# A helical minibinder against a Bacteroidales DUF4304 protein

The starting design was a 64-residue minibinder that lay against its target, a DUF4304 domain-containing protein from Bacteroidales, using its first two helices and the loop between them. All structures here were computed, and each outcome is a predicted change in binding that was never measured.

Target sequence: MRNGNIISIAAQLGWTVSAQYKEGKLFFDFHRNTLSGVPFTFTAEMKDGKVSNLVKEIESFVEAIEPETCASEWMVQSGAVAPSRFRQAVSDMDAIRTDAWLLACQLAEADGQSVLAGLPWNQWN

Starting design: DVFERIVERARDEEDWEALAQFARGYGKIVERDADPEERAELQRRLENIEREAEERLEEEERRR

The predicted pose of the binder on its target:
């Protein structure tokens, strides 16, 4: 599979994807709005051009998300005090964690199918 | 400062779910980041706040 397939799989799960090279390294930016409409983006490197490494990077991002802690940090940093806004932030981050986990799962599944079929996964263009 | 205002506001609005969630979330920040001198006291306060919130949620459930 090619990078276009990564973009297509992510789009089916609600992520807008852009890829960029920086100093010879390949990074993917995954963007979506949260359930409450707030823009959210995370970046993951596809080390050595291997989708399996991209999957590992996304899984590490997912493992770092603790929704109540993320929302608490946001409240303290922003000075927001409204409980309803806090609960919304918790819900938003919980959904982001779930959606990023599903993305990693779908990319891993597609990568496994591509490897078994002998198809290149990370071919540019 | 912001911590006290968040807690006060959640109590005023009787938003016990938010109070419990904040106590848990901020508790992890304290566990990671607080100075050792302050950590135990802050953790005790946050545990008490969480217990308060959970008790109030249970009361609301019983009233239904």

Binder helix 1 rested on the target's M75, V81 and P83, and the loop reached target R87. Helix 2 ran across the target's S72, V76 and F86 and formed salt bridges with its E66, E68 and E73. Each trial made an edit to the parent sequence, meaning the best design up to that point.

## Along binder helix 2

The first trial, A18E, replaced a binder alanine that packed against target P83 and R87. Upon this edit, the complex was predicted to form less readily. The glutamate kept those contacts, reached F86 and made a salt bridge with R87. Fitting a larger, charged group into this space may have cost more than the pairing returned.

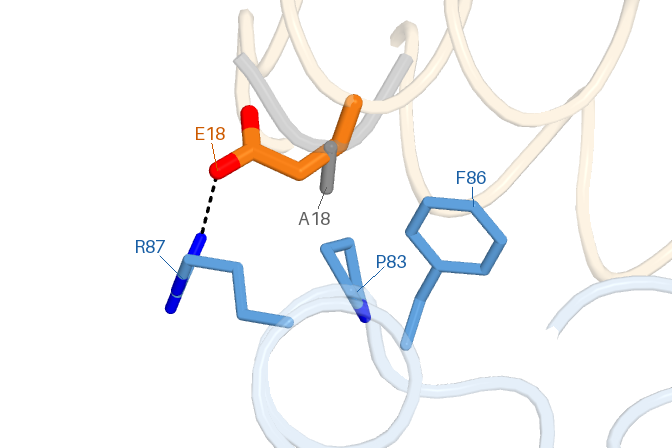
A18E with target P83, F86 and R87, showing the old side chain in gray, the new one in orange and the target's residues in blue. The close-ups each come from a single predicted structure, whose polar contacts are dashed; the description keeps to bonds found in a majority of the models.

G25K put a lysine in place of a binder glycine that made a backbone hydrogen bond with target T69. It came out far behind the parent sequence in the prediction. The binder no longer settled into a reliable position. Glycine lets helices approach closely, and a long side chain probably held them apart.

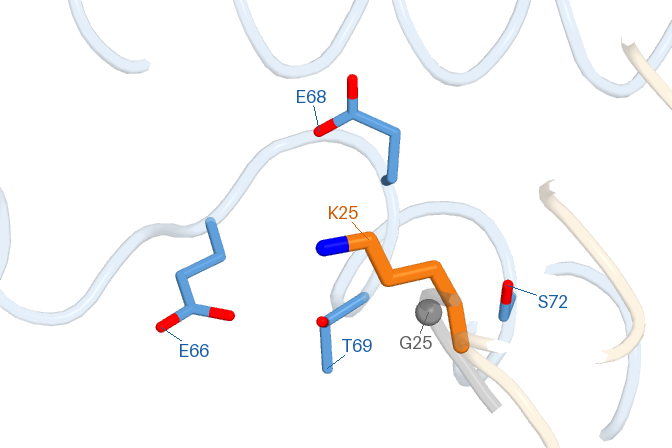
G25K with target E66, E68, T69 and S72.

G25Y swapped the same glycine, beside target T69, for an aromatic residue. Under this edit, the modelled interface became much weaker. Again no convincing arrangement emerged. Two chemically different side chains faring so poorly suggested a lack of room.

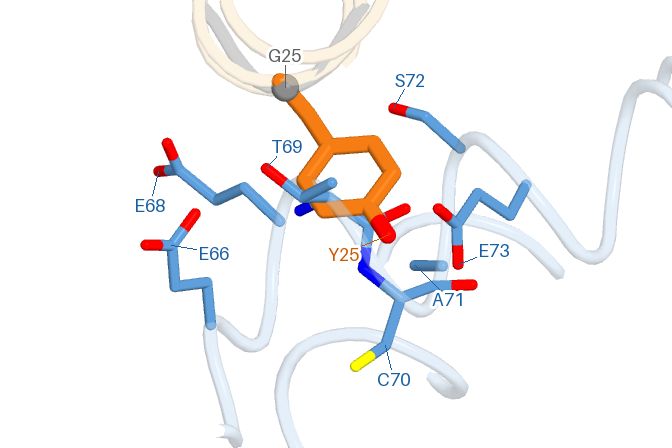
G25Y, laid onto the earlier design's pose, with target E66, E68, T69, C70, A71, S72 and E73.

E17D shortened a binder glutamate that lay against target R87. Introducing it left predicted binding essentially intact. The aspartate made no lasting contact with the target, so the original touch probably contributed little.

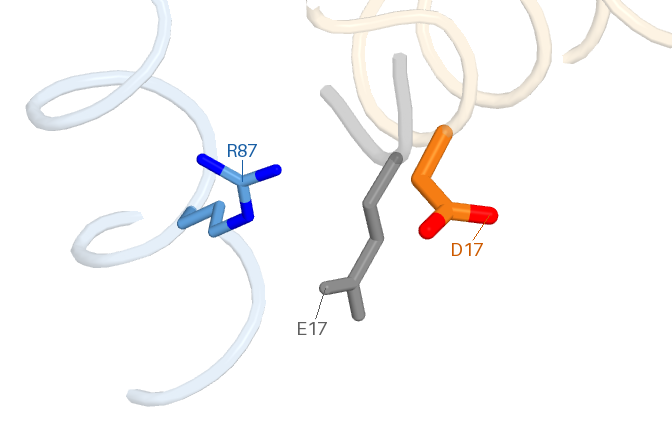
E17D with target R87.

R32Y replaced the binder arginine that formed a salt bridge with target E73. The computed interface was worse than that of the parent sequence. Tyrosine found no steady partner, suggesting that a positive charge was useful beside this acidic residue.

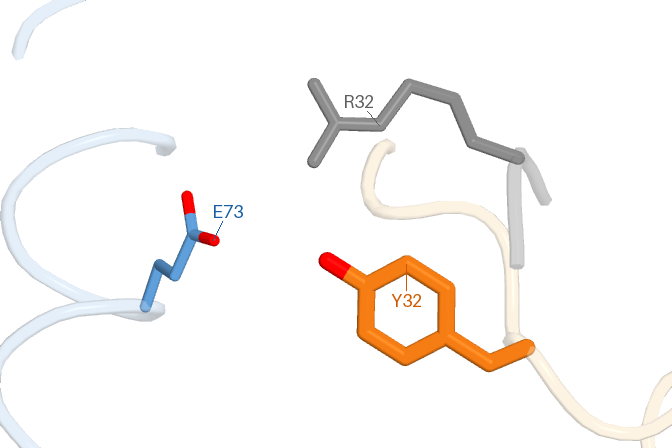
R32Y with target E73, the old binder laid onto the new pose.

I29V trimmed a methylene group from a binder isoleucine that packed against target T69, S72 and E73. With this edit, the complex was predicted to form far more readily, and the variant became the parent sequence. Valine touched only E73. Elsewhere, binder I6 reached target V76, R9 shifted from target P83 to A82, and F22 gained a backbone hydrogen bond with target S72, while A18 eased away from P83. The smaller side chain may have let the whole binder seat more comfortably.

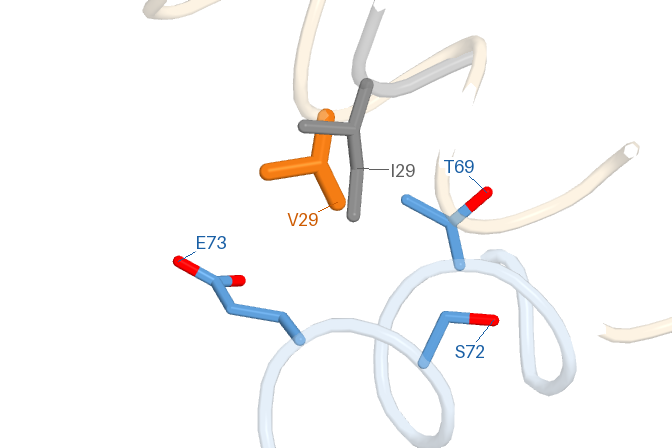
I29V with target T69, S72 and E73.

A18E was then tried in this new parent sequence, where the alanine only grazed target P83, F86 and R87. Its predicted binding fell far behind. The glutamate again paired with R87, but helix 1 lost its contacts with target G79, V76 and P83 through V2, I6 and E13. The added bulk seemed to displace useful packing, and in neither background did the salt bridge compensate.

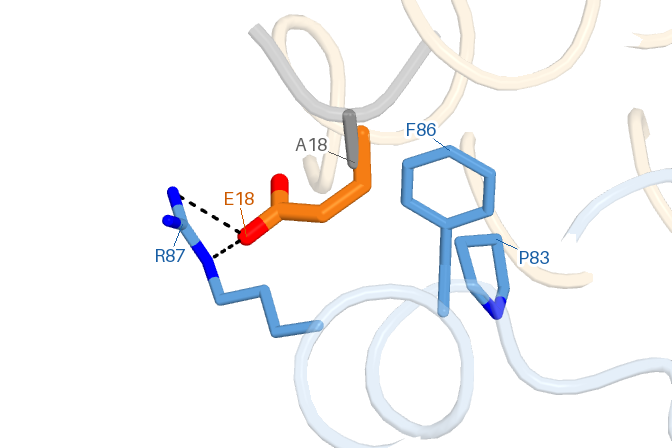
A18E in the I29V background, with target P83, F86 and R87.

## Facing target V81 and F86

R5S replaced a helix 1 arginine that packed against target V81. The modelled interface became neither stronger nor weaker. Serine still touched V81, so neither length nor charge seemed necessary here.

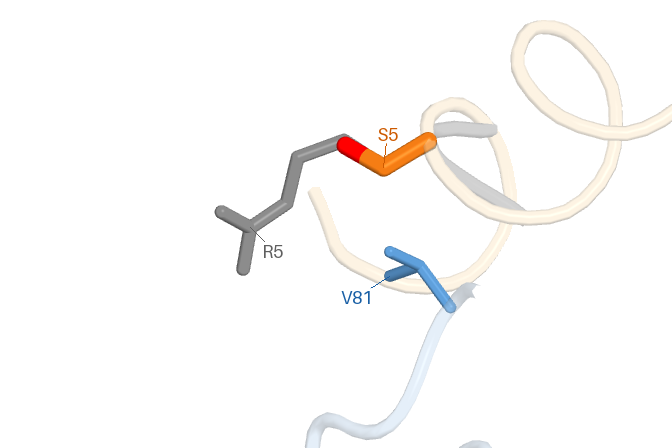
R5S with target V81.

F22T replaced the binder phenylalanine that packed against target S72, V76 and F86 and made a backbone hydrogen bond with S72. Introducing it sharply lowered predicted binding. No dependable binding position remained. Threonine, small and partly polar, probably could not fill the largely hydrophobic space left by the ring.

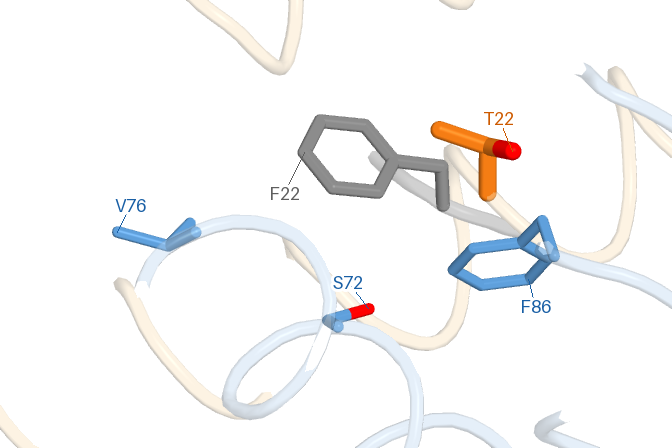
F22T with target S72, V76 and F86.

F22L put an aliphatic side chain in place of that ring between target S72, V76 and F86. The computed interface was worse than the parent's. Leucine kept only F86, and the binder shifted, gaining contacts with target P83 and R87 while I6 lost V76. Hydrophobicity alone was apparently insufficient without the ring's size and flat shape.

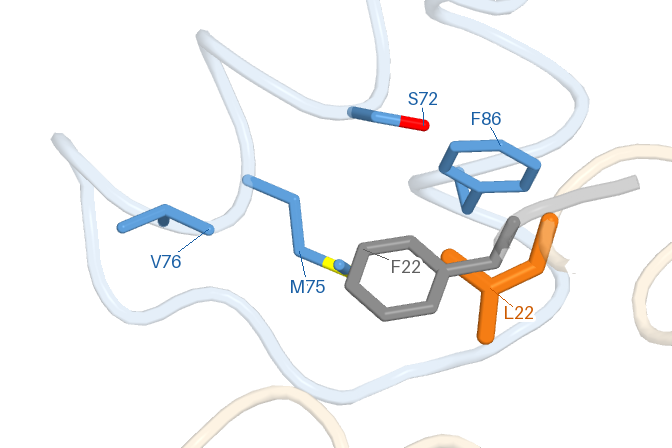
F22L with target S72, M75, V76 and F86.

F22Y added a hydroxyl to the same ring, which touched target S72, V76 and F86. Upon this edit, the complex was expected to form much less readily. Tyrosine held only F86, and binder V2 and I6 lost target G79 and V76. The site probably had no room, or no polar partner, for the hydroxyl.

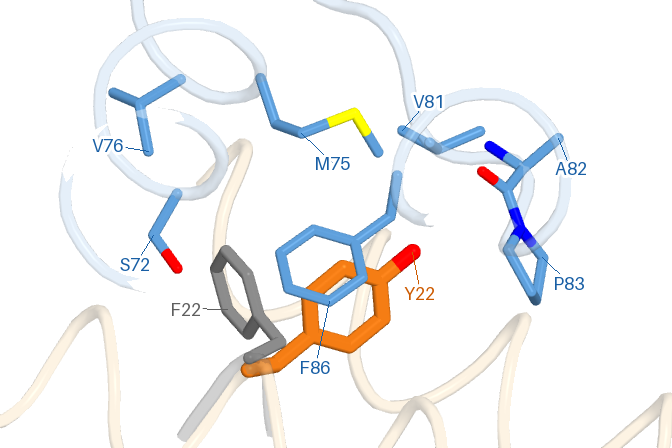
F22Y with target S72, M75, V76, V81, A82, P83 and F86.

## Around target E68

R24K exchanged the binder arginine paired with target E68 for another positive residue. It came out about level with the parent sequence in the prediction. Lysine made no stable contact, and binder Q21 also lost touch with E68, so this particular salt bridge appeared dispensable.

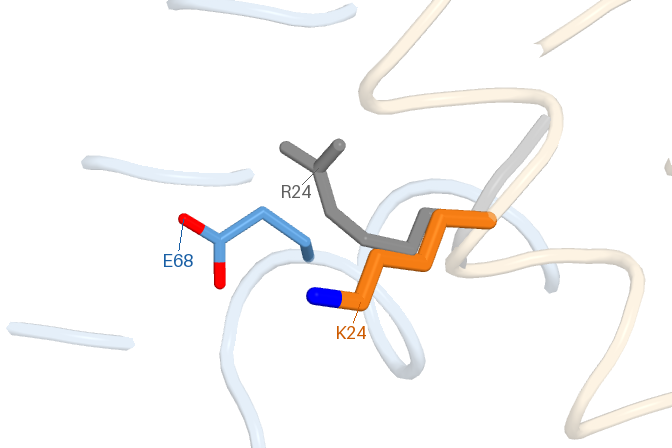
R24K with target E68.

Q21R replaced a binder glutamine that packed against target E68 and F86. Under this edit, the modelled interface became stronger, and the variant became the parent sequence. Arginine kept both contacts and added a salt bridge with E68, though it also came near the like charge of target R87. Binder E17 now paired with R87, and A18 packed against P83 again. Combining packing with charge pairing probably outweighed the repulsion.

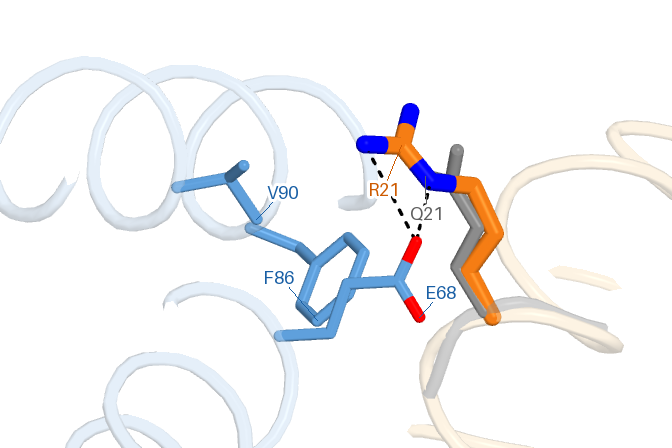
Q21R with target E68, F86 and V90.

## From target V76 to R87

R5Q changed the binder arginine that by now only brushed target V81. Introducing it left predicted binding much as it was. Glutamine packed against V81, and, as with serine, the position seemed tolerant.

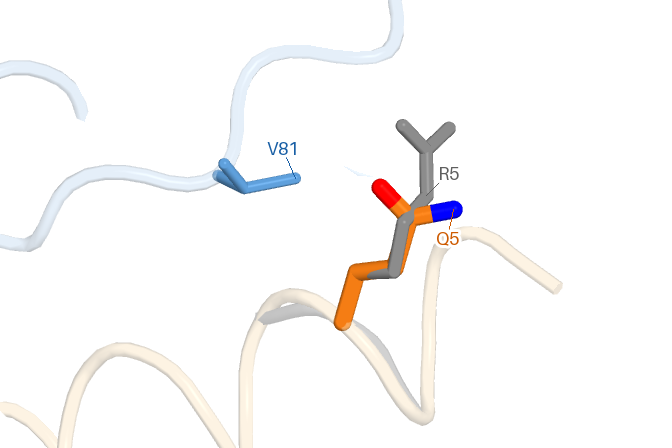
R5Q with target V81.

F22Y was repeated with R21 present, the phenylalanine still contacting target S72, V76 and F86. The computed interface was worse than that of the parent sequence. This time tyrosine kept F86 and S72, including the hydrogen bond, but lost V76. Leucine and the earlier tyrosine had also lost V76, suggesting that reaching it was part of phenylalanine's advantage.

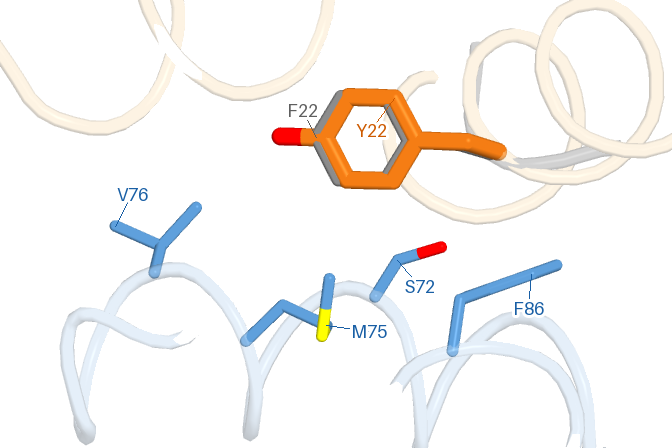
F22Y in the Q21R background, with target S72, M75, V76 and F86.

V2E put a charge in place of a binder valine that packed against target V76 and G79. The complex was predicted to form about as readily as before. Glutamate kept V76 but lost G79, while binder Y26 gained target E73. At the helix tip, the charge could probably remain in water.

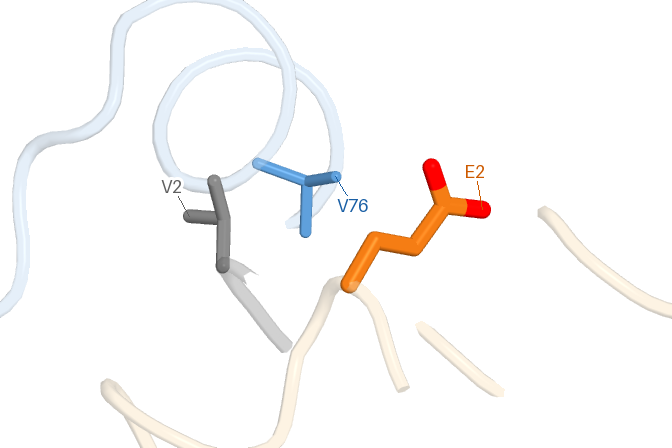
V2E with target V76, the old binder laid onto the new pose.

E13D shortened a helix 1 glutamate resting on target P83. In the prediction, it finished roughly level with the parent sequence. Aspartate only skimmed P83, and binder R9 lost V81, suggesting that these contacts carried little weight.

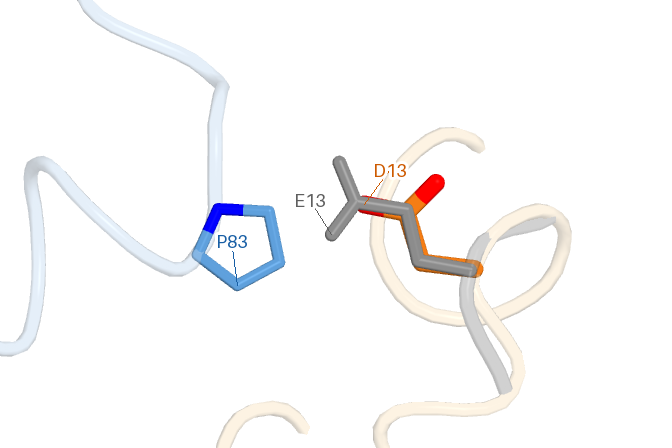
E13D with target P83.

D15A removed the charge from a binder loop residue that packed against target P83 and formed a salt bridge with R87. The modelled interface became no stronger and no weaker. Alanine kept P83, but both this bridge and binder E17's bridge to R87 disappeared. Meanwhile, R21 was no longer near R87, and G25 regained its hydrogen bond with target T69, so losses and gains may have cancelled.

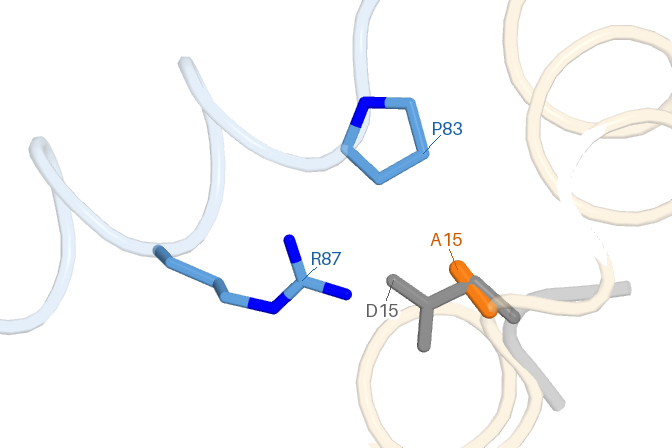
D15A with target P83 and R87.

V2I enlarged the binder valine lying against target V76 and G79. Introducing it left predicted binding about the same. Isoleucine touched the same residues, and its extra carbon apparently added little.

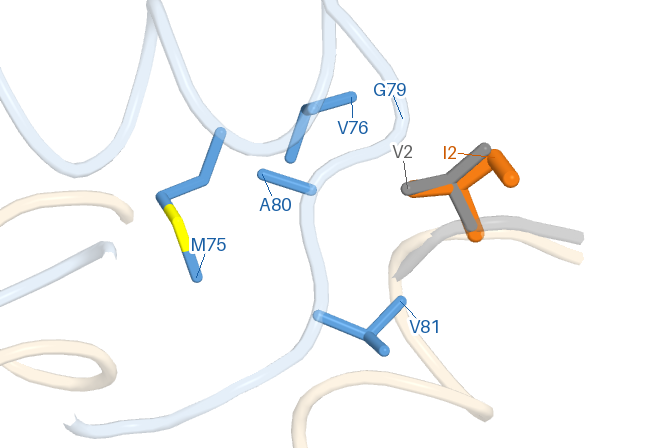
V2I with target M75, V76, G79, A80 and V81.

## The whole interface

The best design carried I29V and Q21R. It was predicted to bind far better than the starting design, with a confidently modelled interface.

Final design: DVFERIVERARDEEDWEALARFARGYGKVVERDADPEERAELQRRLENIEREAEERLEEEERRR

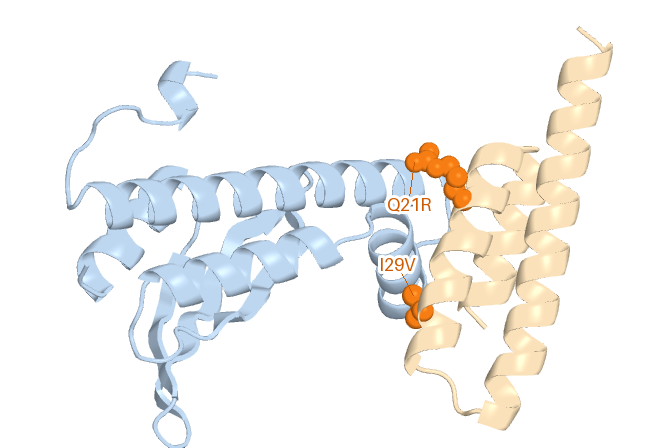
The whole final complex, with the target in pale blue, the binder in pale orange and the side chains that differ from the start as orange spheres.

The predictions favored a close fit between binder helix 2 and the target. That meant phenylalanine at position 22, against target S72, V76 and F86, with compact neighbors along the helix: alanine at 18, glycine at 25 and valine rather than isoleucine at 29. They also favored arginine at 21 and 32, paired with target E68 and E73. Binder I6, Y26 and K28 made contacts too, but were never varied.

Binder positions 2, 5, 13, 15, 17 and 24 tolerated the substitutions tried, so not every salt bridge appeared to matter. The predictions argued against large side chains at 25, glutamate at 18, tyrosine at 32, and threonine, leucine or even tyrosine at 22.